The surface this nanobody covers on its target, a thioredoxin domain-containing protein from Lachnospiraceae, consists mainly of one helix and the loops beside it. The helix runs from small nonpolar residues to positively charged ones, while the loops offer aromatic rings and exposed backbone.

Target: MMYNDGESMRNDGESMRIEVKQYGSETCAPCVAIRRKLEEWQRAHPTVKYSYLPIEVHQEEAAQKGILSVPTVIAEIDGTEVARESGYFSLDKMLARLERYMKMAGETEL

Starting nanobody: QWQLVESGGGLVQAGGSLRLSCTASGFILSDYGNGWYRQTAGNEREWVAFIDEDGDIYYADSVKGRFTISRDNAKNTVYLQMNSLKPEDTAVYYCAAFGKYSSPDPDYWGQGTPVTVSS

The predicted pose of the binder on its target:
Amino acid sequence: MMYNDGESMRNDGESMRIEVKQYGSETCAPCVAIRRKLEEWQRAHPTVKYSYLPIEVHQEEAAQKGILSVPTVIAEIDGTEVARESGYFSLDKMLARLERYMKMAGETEL
Amino acid sequence: QWQLVESGGGLVQAGGSLRLSCTASGFILSDYGNGWYRQTAGNEREWVAFIDEDGDIYYADSVKGRFTISRDNAKNTVYLQMNSLKPEDTAVYYCAAFGKYSSPDPDYWGQGTPVTVSS
């Protein structure tokens, strides 16, 4: 089952691709906690693409993005990074900020 | 001084139970993510159980259903209740605390408490 399958639903006049990428490791207990919370959040936001990227097998991508520690969570809108947090941080605050971006982009009649 | 002190390890027969304790001094344990790790000879420490700052709990598949992590904030202590112990659970068990932006390594480790499960 793919949790991150699909493009953003059309609800703002344009197709918007929202992606949340988590870089982590199976030996990192905080990474497991963050992953579980992101998977639950993504189920409530099915138009968001969520990817879990173990750094052991995504070293080139991690280096390109300047990822220095895990967990690192990056949010992108149409390929542009709009948020990044590393280590053990407030996931709720990061996701609330992303939700506000999504709502603002969807309010075309303003 | 900031430290974590584990206790409760020992020798136990397969099928038996042990309760490990880890008490923090010098910092408030519930401001951290708290984990139990274990290490066998010649191997790296492996994660066993984790309780995060929100109180959510996570287990490695190898111990799920047998081990229970809990925290008593008034005593600044985290516990690992180990039931239905198997010889493969034999290891040195470590308590760890993860602060904000601590990863993959914790801010604090205990010194470890040995657990031996005999067949």
């Amino acid at each position: 089952m793919m949790y991150n399958d699909g493009e953003s639903m059309r609800n703002d006049g344009e197709s918007m691709r929202i992606e949340v990428k988590q870089y982590g490791s199976e030996t990192c207990a905080p990474c497991v906690a963050i992953r579980r919370k992101l998977e639950e959040w993504q189920r409530a936001h099915p138009t968001v693409k969520y990817s879990y990227l173990p750094i052991e097998v995504h070293q080139e991508e991690a280096a390109q993005k300047g990822i220095l520690s895990v967990p690192t969570v990056i949010a992108e809108i149409d390929g542009t990074e709009v948020a990044r947090e590393s280590g053990y941080f407030s996931l709720d605050k990061m996701l609330a900020r992303l939700e506000r971006y999504m709502k603002m982009a969807g309010e075309t009649e303003l | 001084q900031w430290q974590l002190v584990e206790s409760g390890g020992g020798l136990v027969q397969a099928g038996g139970s042990l309760r490990l304790s880890c008490t923090a001094s010098g910092f408030i344990l519930s401001d951290y993510g708290n984990g139990w790790y274990r290490q066998t000879a010649g191997n790296e420490r492996e994660w066993v159980a984790f309780i995060d700052e929100d109180g959510d709990i996570y287990y490695a598949d190898s111990v799920k259903g047998r081990f229970t992590i809990s925290r008593d904030n008034a005593k600044n202590t985290v516990y690992l209740q180990m039931n239905s112990l198997k010889p493969e659970d034999t290891a040195v068990y470590y308590c760890a605390a993860f602060g904000k932006y601590s990863s993959p390594d914790p801010d604090y480790w205990g010194q470890g408490t040995p657990v031996t499960v005999s067949s």

Numbering is sequential along each chain, not by an antibody scheme. All structures and outcomes here are computed, with nothing measured at the bench. Each mutant is made from the working design, the best so far.

What happens with F98->W and G99->M in CDR3, the nanobody's third binding loop, where F98 rests on target P30 and G99 grazes target Y88?

Result: The pair is predicted to be neutral and is not kept. W98 reaches target A29 as well as P30, and M99 still only grazes Y88. Binder E53 loses its hold on Y88, perhaps cancelling any gain.

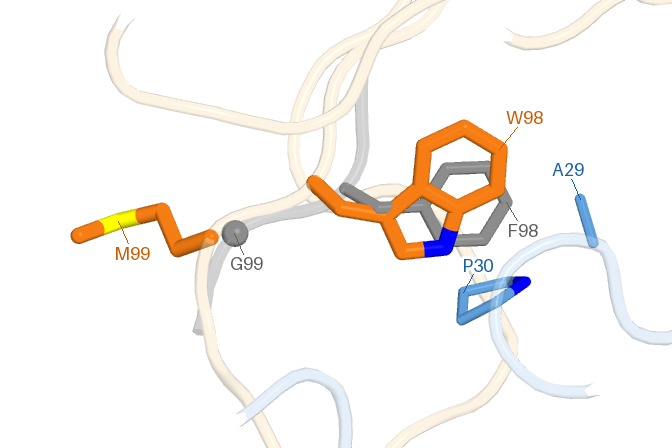
F98->W and G99->M by target A29 and P30, with old side chains gray, new ones orange and target residues blue. Here and below, any dashes link polar atoms that lie close in one sampled model; the discussion ignores those that don't recur across predictions.

How about I57->L, F98->M, S103->D and P104->L together? I57 makes a backbone hydrogen bond to target R36, F98 touches target P30, S103 bonds to the backbone of target V70, and P104 leans on that valine.

Result: This mutant scores far below the working design. It cannot be placed reliably on the target, and no single edit can be blamed.

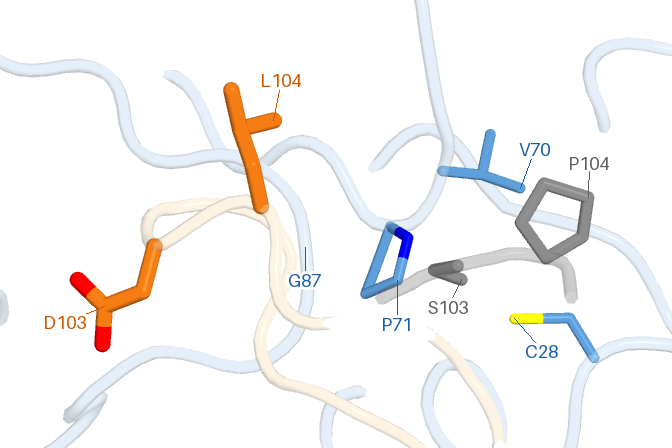
S103->D and P104->L, overlaid on the earlier pose, near target C28, V70, P71 and G87.

What do G99->E and Y101->V do, given that G99 brushes target Y88 and Y101 pairs with it backbone to backbone?

Result: Predicted binding is about unchanged, so the starting design stays. E99 remains marginal, V101 only brushes target P30, and binder E53 again loses Y88. The contacts don't explain why these losses cost so little.

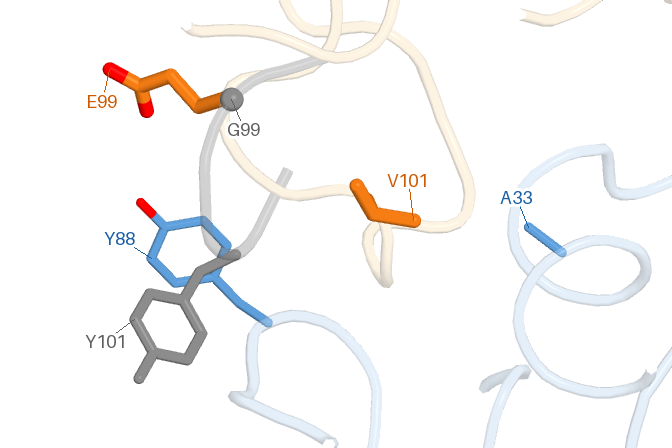
G99->E and Y101->V near target A33 and Y88, with the old binder overlaid on the new pose.

In CDR2, D52 forms a salt bridge with target K37, and E53 lies against target Y88 with a backbone hydrogen bond. What follows from D52->S and E53->Y?

Result: The edits are predicted to weaken binding, and the pose becomes uncertain. Serine cannot supply the charge that pairs with K37, a likely cost, though the tyrosine may share the blame.

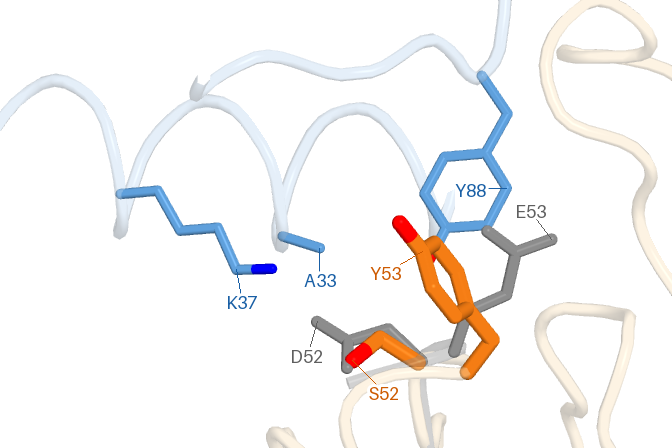
D52->S and E53->Y, overlaid on the earlier pose, near target A33, K37 and Y88.

Binder Y58 lies across V32, A33 and R36 on the target helix. What does Y58->N do?

Result: It is predicted to impair binding severely, leaving no dependable pose. Asparagine is probably too small and polar to cover the patch under the ring.

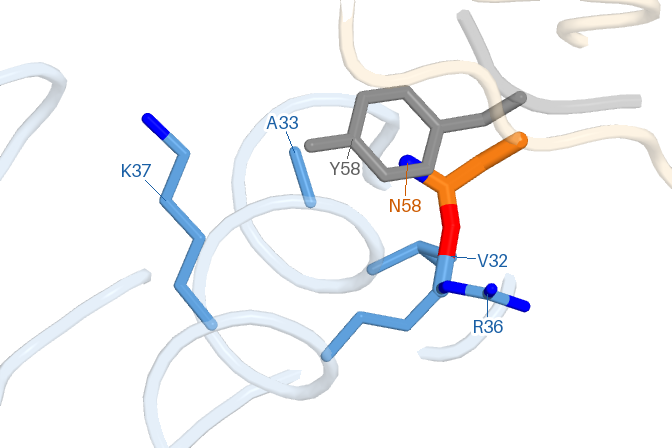
Y58->N beside target V32, A33, R36 and K37.

And F50->N, at the CDR2 ring that covers target A29, P30 and A33?

Result: The mutant scores far below the working design, with its placement unresolved. Alanine and proline side chains offer an amide no hydrogen bonds, so nonpolar packing is likely lost with nothing in return.

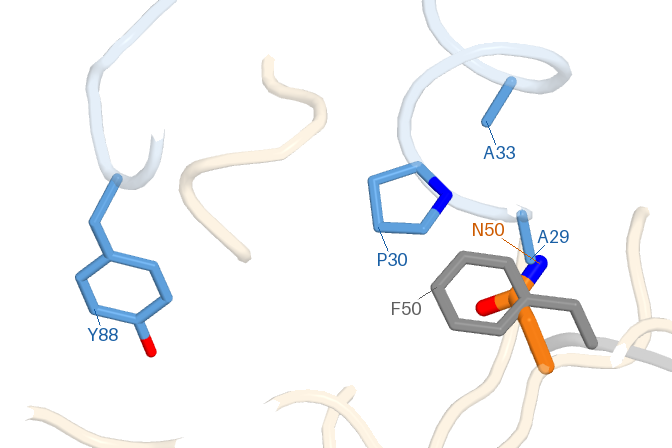
F50->N beside target A29, P30, A33 and Y88.

In CDR1, G33 only just reaches target Y88. How does G33->V fare?

Result: It is predicted to be strongly deleterious, and no clear pose emerges. So light a contact doesn't explain the loss, but valine may crowd its neighbors or strain a backbone shape that suits glycine.

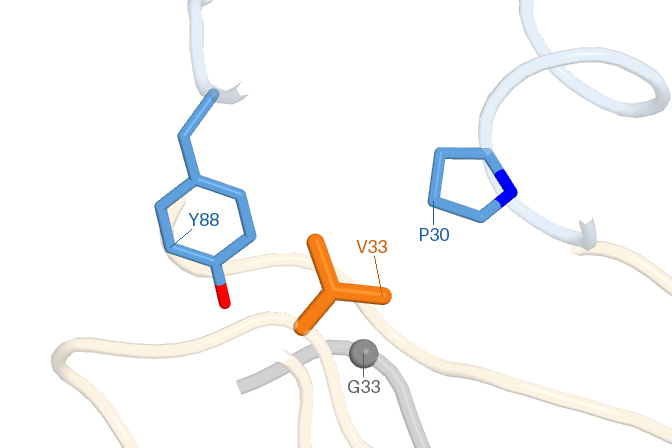
G33->V near target P30 and Y88.

What about S103->G, at the serine whose hydroxyl bonds to the backbone of target V70?

Result: The edit is predicted to improve binding and joins the working design. G103 merely skims target S69 and V70, but binder S102 gains a backbone-to-backbone hydrogen bond with target Y88, and P104 now meets target C28. Glycine's flexibility may let its neighbors settle closer.

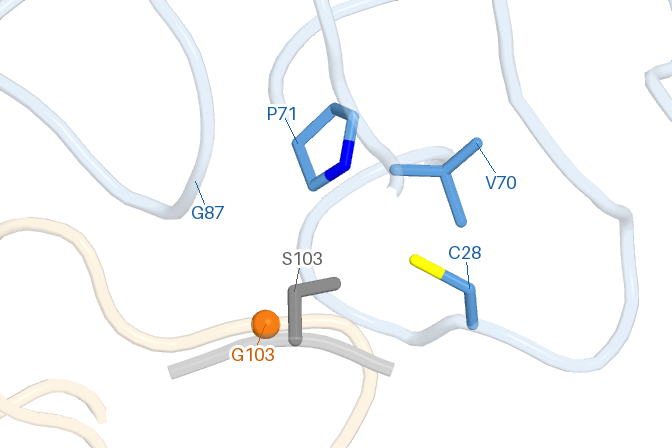
S103->G near target C28, V70, P71 and G87.

Binder D56 also forms a salt bridge with target K37. What is the effect of D56->T?

Result: Predicted binding weakens sharply, and the pose is in doubt. Threonine is uncharged, and the drop suggests that the neighboring aspartates cannot make up for this one.

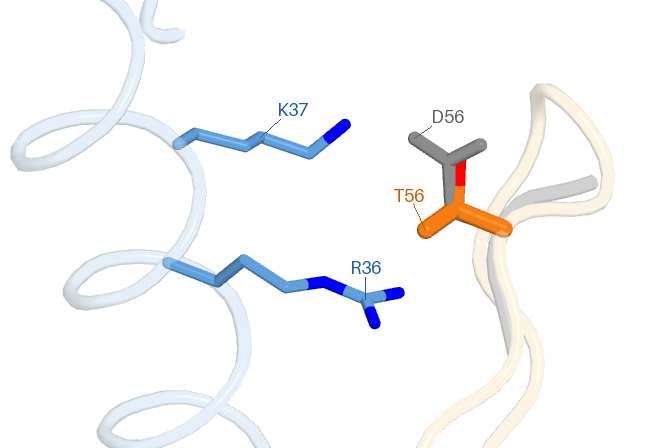
D56->T, overlaid on the earlier pose, beside target R36 and K37.

What does Y58->E bring, putting an acid in place of the ring that now rests on target A33 and R36?

Result: It scores far below the working design and yields no trustworthy pose. Any attraction to the arginine apparently fails to replace the ring's broad packing, in keeping with the asparagine mutant.

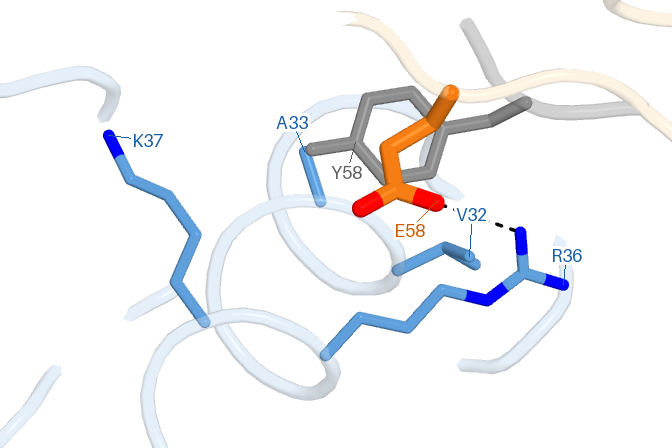
Y58->E beside target V32, A33, R36 and K37.

What happens with I57->T and P104->R, where I57 has its backbone bond to target R36 and P104 touches target C28 and V70?

Result: The pair is predicted to strengthen binding, and both edits are carried forward. T57 keeps the R36 bond, while R104 stays against C28 and pairs its backbone with that of V70. Binder D52 loses a contact with target Y88. Unlike proline, arginine has a backbone NH to donate, a plausible source of the gain, although neither edit is tested alone.

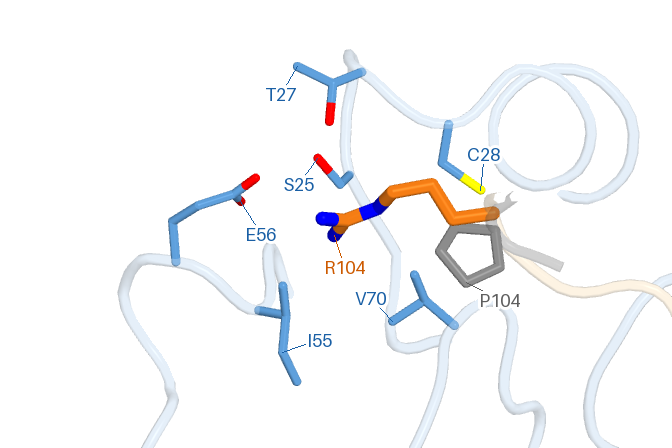
P104->R among target S25, T27, C28, I55, E56 and V70.

How does Y58->E do alongside G103->W? Here Y58 covers target V32, A33 and R36, and G103 skims target P30, V70, P71 and G87.

Result: The combination is predicted to be strongly deleterious, with no settled pose. Y58->E is already costly alone, so this says little about the tryptophan.

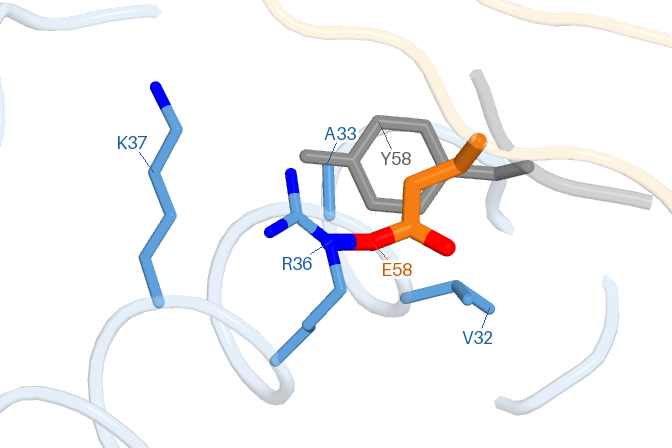
Y58->E with target V32, A33, R36 and K37.

What if G33->Y, E53->W, Y58->W and G103->Y arrive together? G33 grazes target Y88, E53 rests on it, Y58 covers the helix, and G103 lightly touches the surface around target V70.

Result: The mutant scores far below the working design and cannot be positioned with confidence. Every edit adds bulk, so crowding is plausible, but its source cannot be singled out.

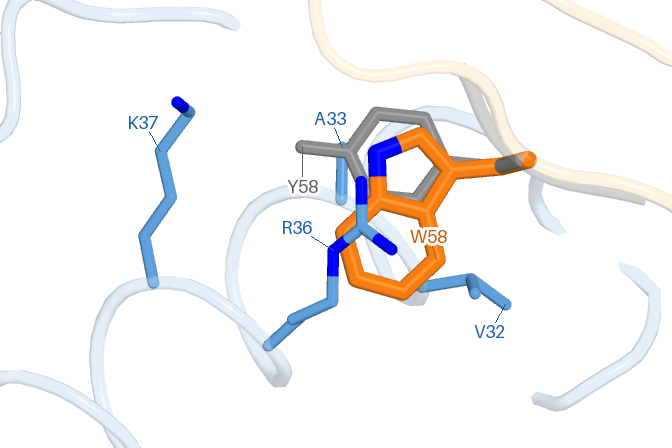
Y58->W, overlaid on the earlier pose, beside target V32, A33, R36 and K37.

And D52->W with G103->W, replacing a salt bridge partner of target K37 and the glycine by target V70?

Result: These edits are predicted to impair binding greatly, and the new contacts are uncertain. Lost charge, bulk against the target loops, or both could be responsible.

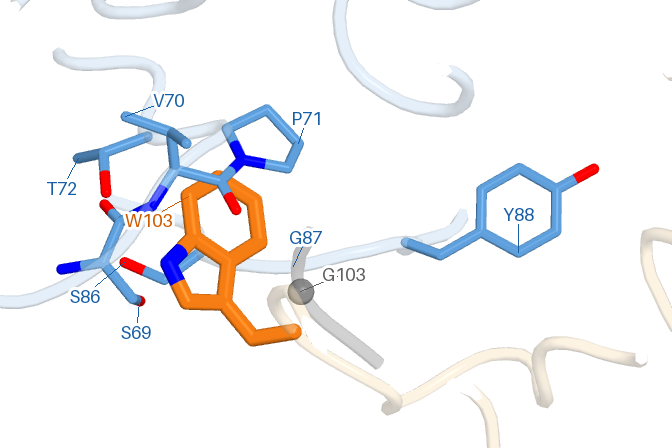
G103->W, overlaid on the earlier pose, near target residues including V70, P71, G87 and Y88.

Binder S102 pairs its backbone with that of target Y88. What does S102->Y change?

Result: The mutant scores below the working design. The backbone bond moves to target G87, suggesting that the larger side chain nudges CDR3 into a less favorable alignment.

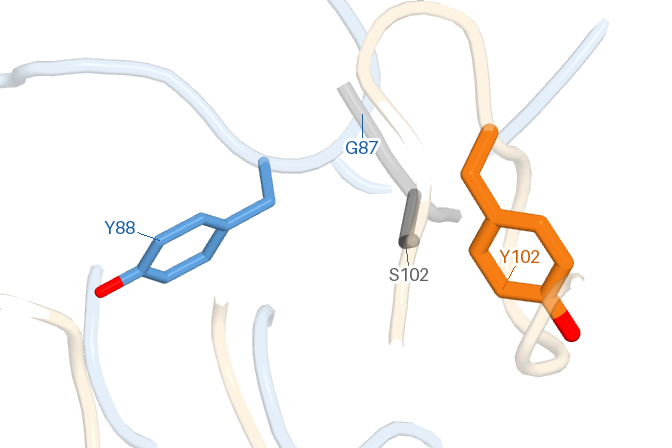
S102->Y beside target G87 and Y88.

What does F50->V do, at the ring that now covers target A29, A33 and Y88?

Result: It is predicted to weaken binding greatly and leaves the pose unclear. Valine is nonpolar but short, so together with F50->N this suggests that the position needs the ring's reach.

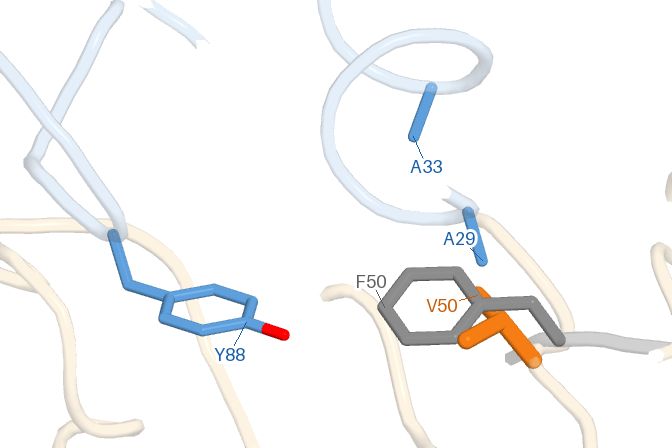
F50->V beside target A29, A33 and Y88.

What comes of Y32->L, F98->H, K100->L and Y101->G? Binder Y32 has no consistent contact with the target, F98 touches target P30 and Y88, K100 grazes Y88, and Y101 pairs with its backbone.

Result: The set is predicted to be beneficial, and all four edits join the working design. L100 nestles against target Y88 and F89, H98 keeps P30, and L32 brushes Y88. G101 preserves the backbone bond, which needs no side chain, and binder R104 adds a contact with target T27. Nonpolar leucine against aromatic rings is a plausible reason, but the credit belongs to the whole set.

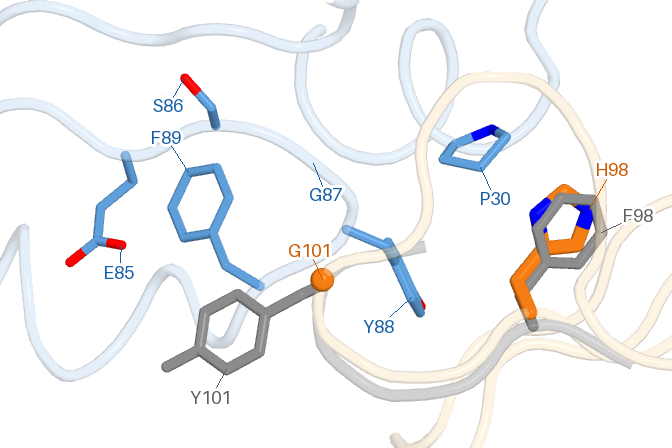
Y101->G and F98->H near target P30, E85, S86, G87, Y88 and F89.

What about D54->R with G103->Y, where D54 forms a salt bridge with target K37 and G103 skims target P30, V70 and G87?

Result: The mutant scores far below the working design, without a reliable pose. Arginine may repel K37 and tyrosine may crowd the target loops, but the effects cannot be separated.

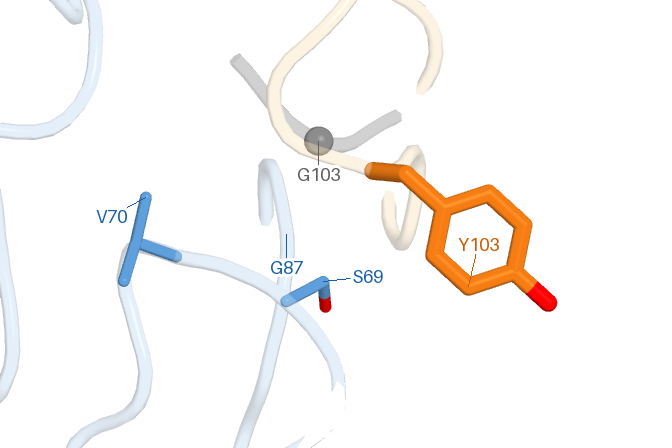
G103->Y near target S69, V70 and G87.

The best design carries Y32->L, I57->T, F98->H, K100->L, Y101->G, S103->G and P104->R. It scores far above the start, and its interface is predicted with moderate confidence.

Final nanobody: QWQLVESGGGLVQAGGSLRLSCTASGFILSDLGNGWYRQTAGNEREWVAFIDEDGDTYYADSVKGRFTISRDNAKNTVYLQMNSLKPEDTAVYYCAAHGLGSGRDPDYWGQGTPVTVSS

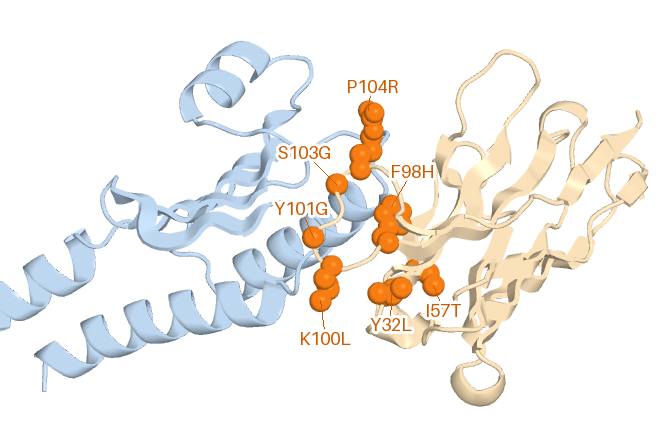
The final complex, with the target pale blue, the binder pale orange and side chains that differ from the start as orange spheres.

Along the target helix, the predictions favor aromatic rings at binder positions 50 and 58, with framework W47 alongside, and aspartates at 52, 54 and 56 around target K37. Along the loops, they favor backbone pairing from binder 101 and 102 to target Y88 and from binder 104 to target V70. That goes with a small residue at 102, glycine at 103 and, on evidence from combined edits, arginine at 104 and leucine at 100. They disfavor shrinking the ring at 50 or 58, removing the aspartates, or enlarging binder G33 or S102. Large rings at 103 also look risky, though they appear only alongside other edits.